# Side-chain substitutions in an esterase minibinder

A loop phenylalanine stood out at this site on the esterase, offering an aromatic ring between acidic neighbours, with prolines and a valine close by. The binder was a 90-residue miniprotein. All structures here were computed, and every change in binding reflects a model's assessment of the interface rather than a measurement.

Target esterase: MSIPYEYSVVLPEGYTEGKRYPALFALHGKGSNEQDMLGLAEPLKNEFILIGIRGDLPMGQGYQYYELRSLGNPIREMFDRAVGRLEAFIEYAAEKYAVDPARRYVLGFSQGAILAMTLALTMGERIKGIVALNGYISDFVKTEYPQRNIMNMSIFISHGEFDPVFPVKIGYETAAYFKNLNDRVIFKTYPSGHEVNGANRRDVMNFLLEDRLTD

Starting binder: MDRSEYERDRRERGNEPGITFRRLLRLLRALMDEAIPPSDREGQAARRAFLREVMERFGTDESRMLTRLEAWELIDMFYDFFEENKLKLQ

Computed backbone of the complex, before any changes:
Amino acid sequence: MSIPYEYSVVLPEGYTEGKRYPALFALHGKGSNEQDMLGLAEPLKNEFILIGIRGDLPMGQGYQYYELRSLGNPIREMFDRAVGRLEAFIEYAAEKYAVDPARRYVLGFSQGAILAMTLALTMGERIKGIVALNGYISDFVKTEYPQRNIMNMSIFISHGEFDPVFPVKIGYETAAYFKNLNDRVIFKTYPSGHEVNGANRRDVMNFLLEDRLTD
Amino acid sequence: MDRSEYERDRRERGNEPGITFRRLLRLLRALMDEAIPPSDREGQAARRAFLREVMERFGTDESRMLTRLEAWELIDMFYDFFEENKLKLQ
């Protein structure tokens, strides 16, 4: 199958096909790229297979995974296609690299967070955990998409308190939705805008490093 | 429920220092610049009226540290402004 995404992979030191490793799939925001996300995840490079996925559509000086009619209103056909393609990519990469299929993680910021949360619901138990930074869960995902069991999924959700793109109340509502589906949700806010500050990043790194060691 | 967690946080931390007025205004102006082209005369007039309303509500000293509640109120006003004028973020 053709893979529609450019991507970059960082393999841990001593990488061998004789072992299986936790994997982190990183999804960037609108107008960003996979290298920015790999930079964010750099502290994990010796413990995880890191895979930064580049959106297939140009946007400014960077990329995006789907286009918007307006904020919060994706072109639905493109959104649905991105979800399917990302799911297929995650399965492809799990076969191409020495990925532990029981320890796959999806991390996303903004547009990437919206997709990470959607993939959590569509892939269910195939994903051990997600990190969703300054995003939301779409109404049409909650009502129209298949819902797999995520009771055991580890979920980290955060939001900038002064985010003018997605007001922080959206972060609380998103966290509430997932807390109704399992009791393994961490929700945190930070004194930041539509961005990830140092404390936010450190908490995310610690969450992933700790969670990779749990069942 | 989760409404109560959000409401609890607002009650307990709402009067804490949030963000300077200037910093929040810069974020909002950048979004308005993207949504309202210079050639959009009605949009630019609405933008000026919005900013006047903001200055009336929060004062003109942009160096002031807004409380968390004040910052959230300003963001709510911004979102209402966009909705009322059928403006969209890209």
């Amino acid at each position: 199958m053709s893979i529609p995404y450019e991507y970059s992979v960082v393999l841990p030191e001593g990488y061998t096909e004789g072992k299986r490793y936790p994997a982190l799939f990183a999804l960037h925001g609108k107008g960003s790229n996979e290298q920015d996300m790999l930079g964010l995840a750099e502290p994990l490079k010796n413990e995880f297979i890191l895979i930064g996925i580049r959106g297939d559509l140009p946007m400014g000086q960077g990329y995006q995974y789907y286009e918007l009619r307006s904020l919060g209103n994706p072109i639905r056909e493109m959104f649905d296609r991105a979800v399917g393609r990302l799911e297929a990519f995650i399965e492809y990469a799990a076969e191409k690299y020495a990925v532990d299929p029981a320890r796959r993680y999806v991390l996303g910021f903004s547009q990437g967070a919206i997709l990470a949360m959607t993939l959590a619901l569509t892939m269910g138990e195939r994903i051990k955990g997600i990190v969703a930074l300054n995003g939301y869960i779409s109404d049409f995902v909650k009502t129209e998409y298949p819902q797999r069991n995520i009771m055991n999924m580890s979920i980290f959700i955060s939001h900038g308190e002064f985010d003018p793109v997605f007001p922080v109340k959206i972060g609380y509502e998103t966290a509430a939705y997932f807390k109704n589906l399992n009791d393994r949700v961490i929700f945190k806010t930070y004194p930041s805008g539509h961005e990830v500050n140092g404390a936010n990043r450190r908490d995310v790194m610690n969450f992933l490093l700790e969670d990779r060691l749990t069942d | 429920m989760d409404r109560s967690e959000y409401e609890r946080d607002r009650r307990e931390r709402g009067n804490e220092p949030g963000i300077t007025f200037r910093r929040l205004l810069r974020l909002l102006r950048a979004l308005m610049d993207e949504a309202i082209p210079p050639s959009d005369r009605e949009g630019q007039a609405a933008r000026r009226a919005f900013l006047r309303e903001v200055m009336e509500r929060f004062g003109t000293d942009e160096s002031r540290m807004l409380t968390r509640l004040e910052a959230w109120e300003l963001i709510d006003m911004f979102y209402d402004f966009f909705e009322e004028n059928k403006l969209k973020l890209q």

In the starting model, binder I19, R68, A71 and I75 gathered around that phenylalanine, target F162. The binder's first helix lay against target Y172, its second reached target P164 and V165, and its tail met target S70 and L71. Each candidate was made from the best design so far, the incumbent, and compared with it.

## D9Y

Binder D9, in the first helix, lay against target Y172 and hydrogen-bonded to it. With D9Y, the candidate was predicted to bind more tightly than the start, and it became the incumbent. The tyrosine gave up the hydrogen bond but touched target E161 as well as Y172, while the binder's fourth helix gained contacts with target P164 and L71. Removing a negative charge near E161 may have mattered as much as adding a ring.

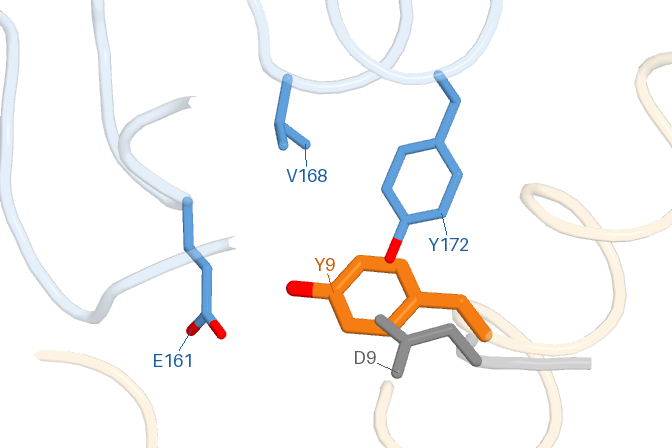
D9Y beside target E161, V168 and Y172, with the old side chain gray, the new one orange and target residues blue. These views use one predicted model apiece and draw its polar contacts as dashes; only those that persist from model to model count as bonds in the text.

## Y6I/L31A

Binder Y6, in the first helix, rested on target K169 and Y172, and L31, in the second, on target P164 and V165. The predicted effect of Y6I/L31A on binding was strongly negative. Isoleucine retained only Y172, alanine made no steady contact, and binder E5 lost its salt bridge to target K179. Both substitutions removed nonpolar surface, so either could have been responsible.

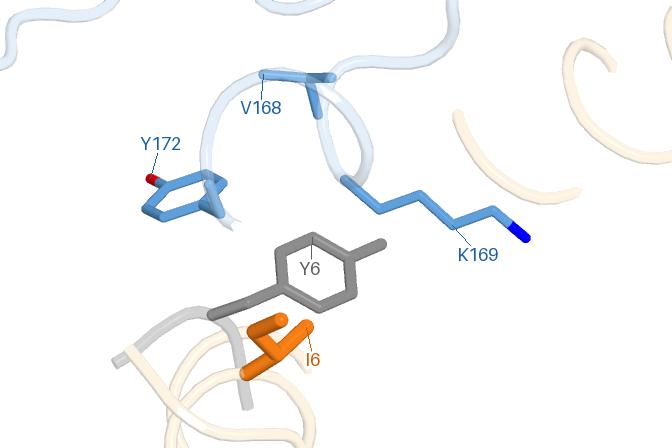
Y6I with target V168, K169 and Y172.

## L28R/L89M

Binder L28, in the second helix, touched target P164, while L89, in the tail, touched target L71 and V165 and made a backbone hydrogen bond to target K30. Built from the incumbent, L28R/L89M was modelled as the weaker binder. Arginine added a hydrogen bond to the P164 backbone, but the K30 bond disappeared and binder I75 left P164. Those losses may have outweighed the gain.

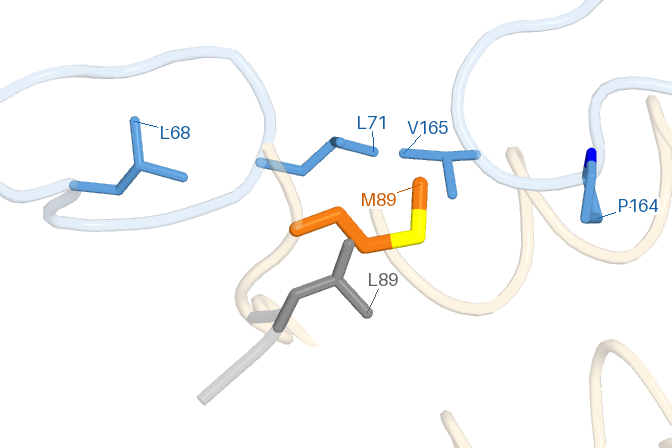
L89M near target L68, L71, P164 and V165, with the old binder laid onto the new pose.

## M1H/R68V

Binder M1 had no steady target contact, whereas R68, in the fourth helix, formed a salt bridge with target E161 and leaned on F162. M1H/R68V was predicted to reduce affinity. Histidine likewise found no partner, and valine only grazed F162, making the loss of the arginine's charge and reach the likelier cause.

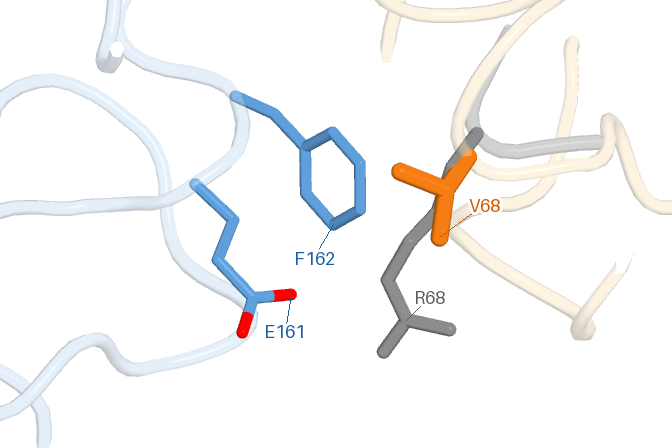
R68V with target E161 and F162.

## Y6E/L27I

Binder Y6 covered target K169 and Y172, while L27, in the second helix, only brushed target F162, P164 and G193. With Y6E/L27I, the candidate was predicted to bind about as tightly as the incumbent, which stayed. Glutamate scarcely reached K169, isoleucine settled on P164, and the pose shifted. That rearrangement, including a hydrogen bond from binder Y79 to the P164 backbone, may have offset the lost ring.

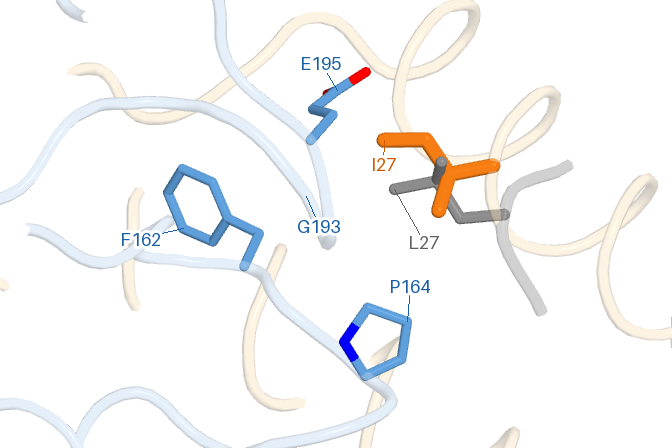
L27I with target F162, P164, G193 and E195.

## A71S/I75V

In the binder's fourth helix, A71 touched target F162, and I75 spanned target F162, P164 and P167. The computed effect of A71S/I75V on binding was negative. Both new residues still met F162, but valine reached neither proline, and first-helix contacts were rearranged. Either the shorter side chain or a hydroxyl beside the aromatic ring could explain the decline.

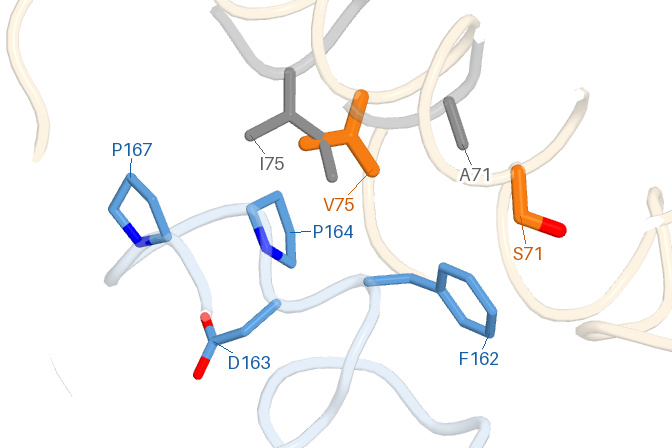
A71S and I75V with target F162, D163, P164 and P167.

## Y9L/R68K

Binder Y9 lay against target E161 and Y172, and binder R68 engaged target E161 and F162. The Y9L/R68K candidate came out weaker than the incumbent in the prediction. Leucine kept only Y172, while lysine preserved both the salt bridge and the F162 contact. So little changed that the contacts did not clearly explain the result.

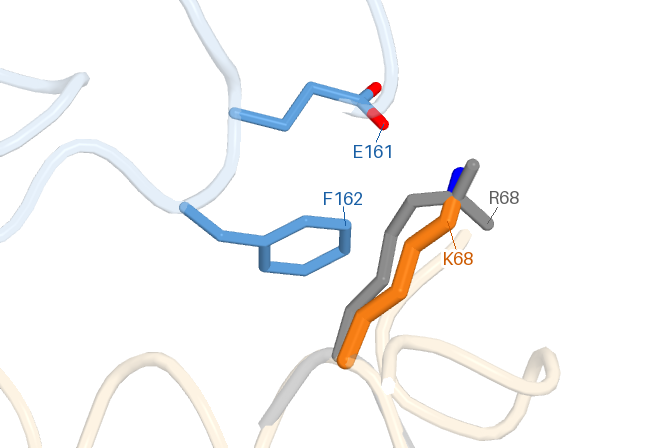
R68K with target E161 and F162.

## Y9V/L28I

Binder Y9 still touched target E161 and Y172, and binder L28 sat on target P164. Y9V/L28I was predicted to enhance affinity, and both substitutions were carried forward. Valine kept Y172 alone, and isoleucine only skimmed P164, so the contacts offered no reason for the gain. Neither substitution could be credited separately, but position 9 evidently did not require a ring.

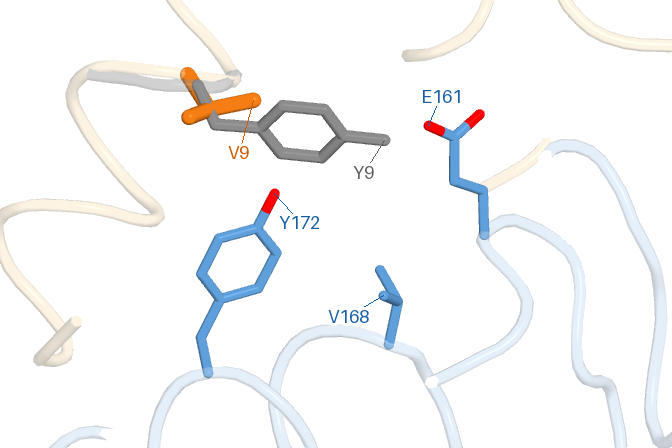
Y9V with target E161, V168 and Y172.

## I75M/K88V

Binder I75 now lay across target F162, D163, P164 and P167. In the binder's tail, K88 touched target S70 and hydrogen-bonded to the backbone of target L68. With I75M/K88V, predicted binding was far looser. Methionine kept the same neighbours, valine touched L68 and S70 without the hydrogen bond, and binder R68 came off F162. The missing bond, or a poorer fit by flexible methionine, may have been responsible.

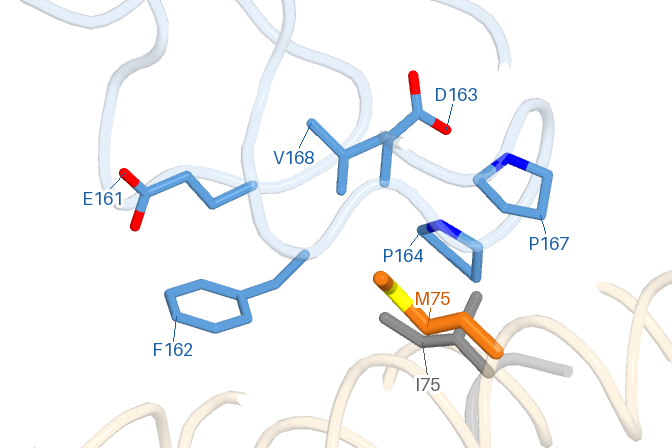
I75M with target E161, F162, D163, P164, P167 and V168.

## Q90E

The binder's terminal Q90 made only glancing contact with target K30 and M59. The predicted effect of Q90E was neutral, and it was not kept. Glutamate still only grazed K30, and binder K88 lost its hydrogen bond to target L68. A charge on a mobile chain end probably gains little from a nearby lysine.

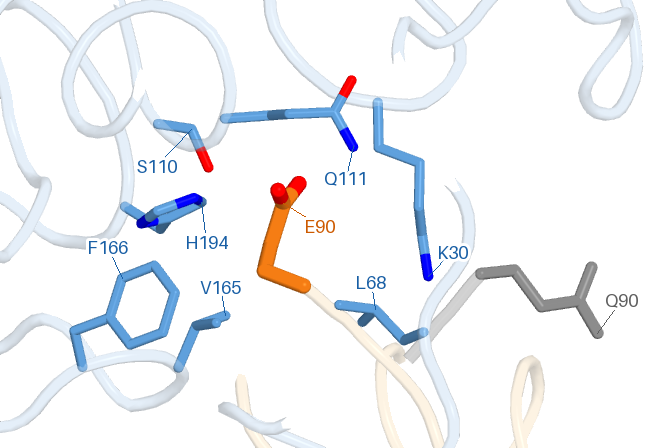
Q90E near target K30, L68, S110, Q111, V165, F166 and H194, with the old binder laid onto the new pose.

## R3Y/M55Y

Neither binder R3, in the opening loop, nor M55, in the third helix, had a steady target contact. R3Y/M55Y was modelled as neither stronger nor weaker, so the incumbent stayed. Binder Y3 reached target K169 and E173, hydrogen-bonding to the latter, while Y55 remained unengaged. These extra contacts at the rim apparently added little.

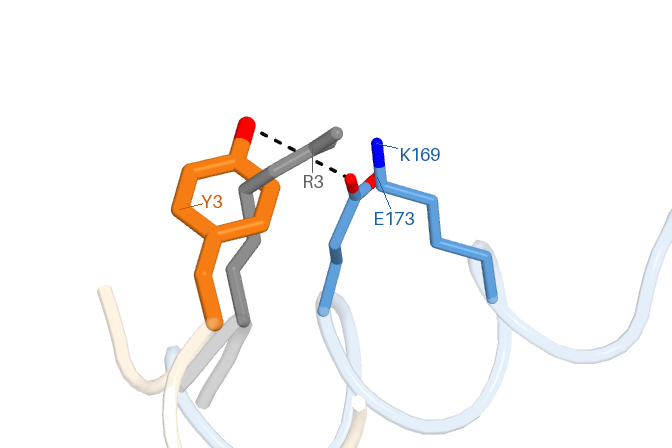
R3Y with target K169 and E173.

## F78W

Binder F78, in the fourth helix, rested on target P164. F78W was computed to be affinity-neutral and was not retained. Tryptophan kept that contact and hydrogen-bonded to the proline's backbone, but binder I75 lost target D163 and P164, and binder K88 lost its bond to target L68. The larger ring seemed to trade some interactions for another.

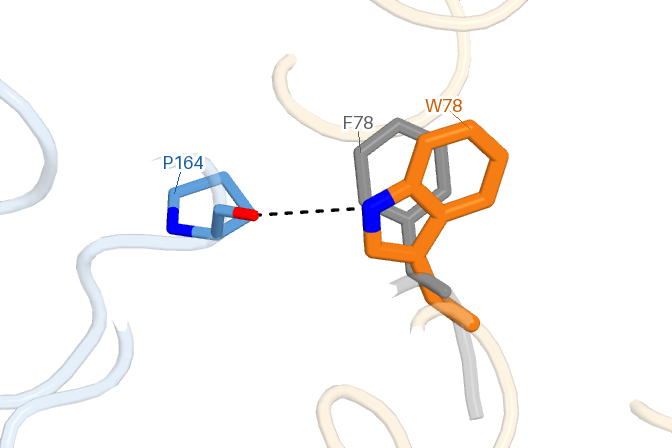
F78W with target P164.

## Y6R/L27W

Binder Y6 lay on target K169 and Y172, and binder L27 skimmed target F162, P164 and G193. With Y6R/L27W, the candidate was predicted to bind far more loosely. Arginine kept Y172 and tryptophan reached target P164 and H194, but binder E5 and V9 left Y172, and binder W72 left target V168. Losing the tyrosine or accommodating the bulky indole may have unseated the first helix.

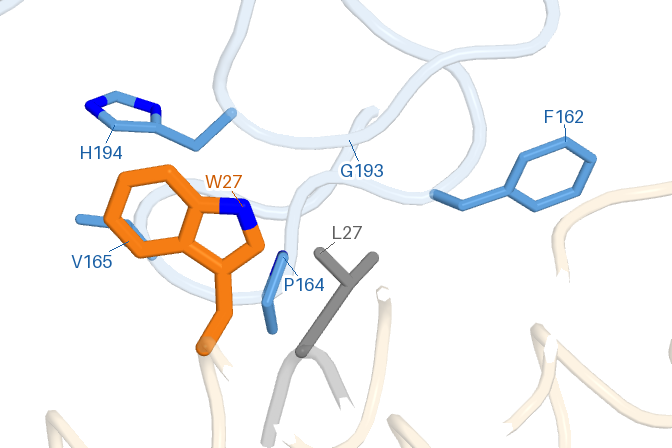
L27W with target F162, P164, V165, G193 and H194.

## I75Q/K88R

Binder I75 covered target F162, D163, P164 and P167, while binder K88 met target L68 and S70. The modelled effect of I75Q/K88R on binding was negative. Glutamine hydrogen-bonded to the backbone of target E161 and D163 but lost P164, and arginine bonded to the backbone of target L68 and R69. The added bonds perhaps failed to repay the cost of burying a polar amide, though the substitutions were not separated.

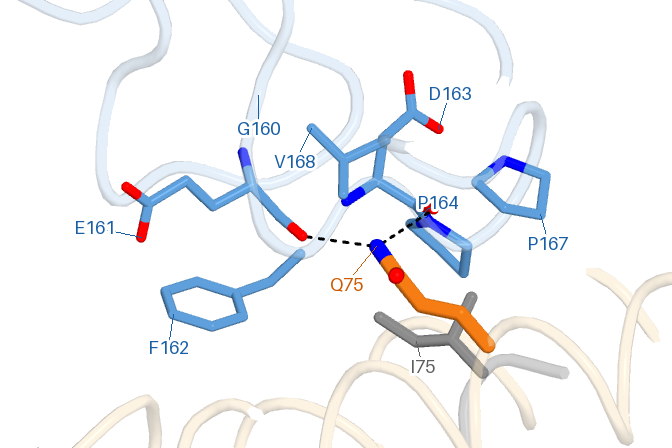
I75Q with target G160, E161, F162, D163, P164, P167 and V168.

## Y6Q

Here binder Y6, lying against target K169 and Y172, was replaced on its own. Built from the incumbent, Y6Q was predicted to be much the weaker binder. Glutamine hardly reached K169, and both it and binder V9 were out of contact with Y172. The ring probably seated the first helix in this pose; Y6E had been tolerated only alongside L27I and a shifted pose.

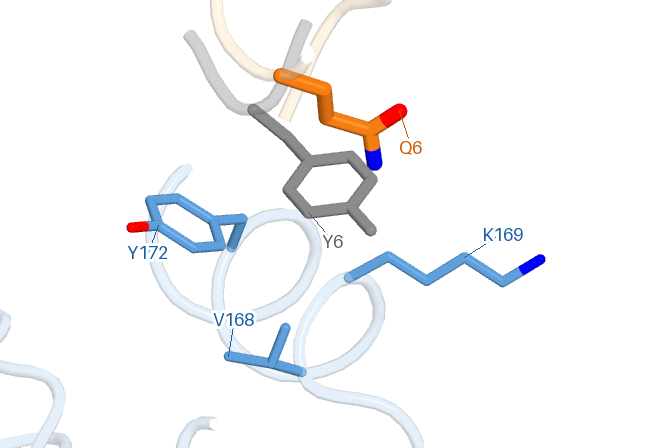
Y6Q with target V168, K169 and Y172.

## L27M

Binder L27 sat just at the edge of contact with target F162, P164 and G193. L27M was an affinity-enhancing substitution in the model, and this candidate became the incumbent. Methionine settled against P164 and G193 with no contacts changing elsewhere. Its unbranched chain probably supplied the reach that leucine lacked, without tryptophan's bulk.

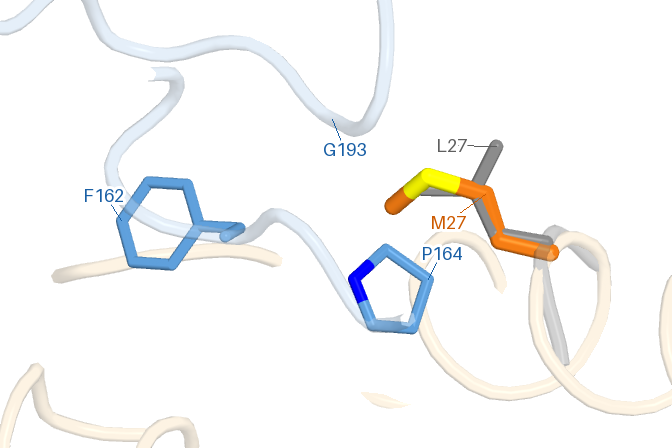
L27M with target F162, P164 and G193.

## R3D/Y79W

Binder R3 had no steady partner, while Y79, in the fourth helix, touched target L71 and P167. With R3D/Y79W, predicted binding was about as tight as before, and the incumbent stayed. Aspartate made no steady contact; tryptophan kept both neighbours and hydrogen-bonded to the backbone of target P164. Either aromatic seemed able to cover this patch.

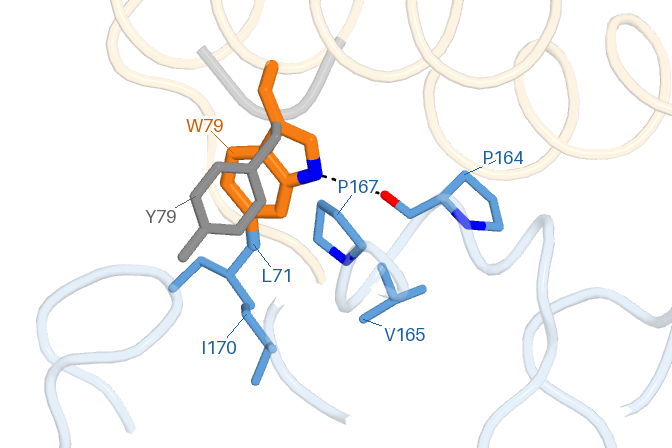
Y79W with target L71, P164, V165, P167 and I170.

## R3N/F82S

Binder R3 remained unengaged, and F82, in the fourth helix, only brushed target L71. The predicted effect of R3N/F82S was positive, and both substitutions were kept. Neither new residue gained a contact, but the tail rearranged: the backbone hydrogen bond to target K30 passed from binder L89 to K88, and L89 left target V165. An indirect effect was possible, but the contacts did not explain the gain.

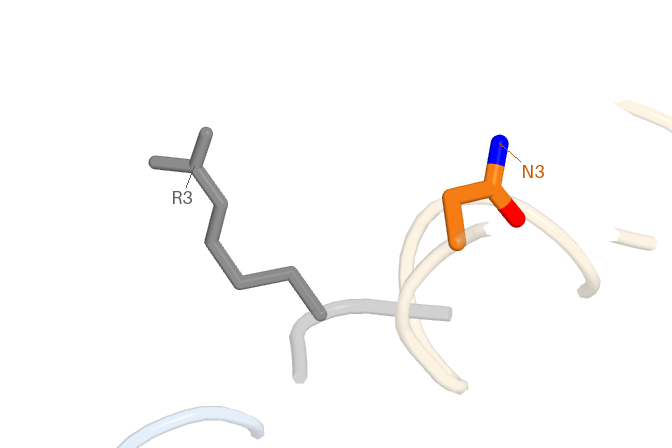
R3N with the old binder laid onto the new pose and no target residue close enough to draw.

## The resulting design: R3N/D9V/L27M/L28I/F82S

That candidate was the best overall, with predicted binding far better than that of the start.

Final binder: MDNSEYERVRRERGNEPGITFRRLLRMIRALMDEAIPPSDREGQAARRAFLREVMERFGTDESRMLTRLEAWELIDMFYDFSEENKLKLQ

In its confidently modelled interface, binder R13 and R68 formed salt bridges with target E161, and binder R23 with target E195. In the tail, binder L87 and Q90 made backbone hydrogen bonds with target L71 and G72, respectively, and Q90 also bonded to target S110.

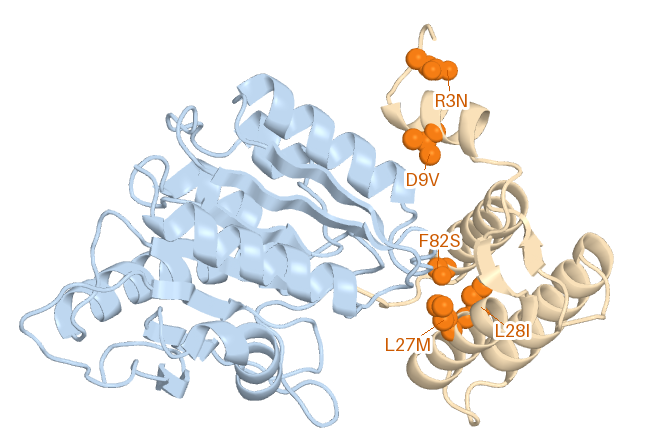
The whole final complex, with the target pale blue, the binder pale orange and side chains that differ from the start as orange spheres.

## What this target wants from a binder

The predictions favored close nonpolar cover of the target loop from F162 to P167. On the binder, that meant isoleucine at 75 and methionine at 27, supported by I19, L31, A71 and aromatics at 78 and 79. Against target Y172, they favored tyrosine at binder position 6 and an uncharged residue at 9, valine in the best design. Arginine at binder position 68 was the preferred partner for target E161. The evidence was cleanest for Y6, M27 and replacing D9, since the preferences at 31, 68, 71 and 75 rested on paired substitutions.

The predictions gave little reward for extra rim contacts or added hydrogen bonds alone. With the same caution about pairs, they argued against removing the ring at binder position 6, trimming L31, replacing R68, I75 or K88, and putting a bulky ring at 27.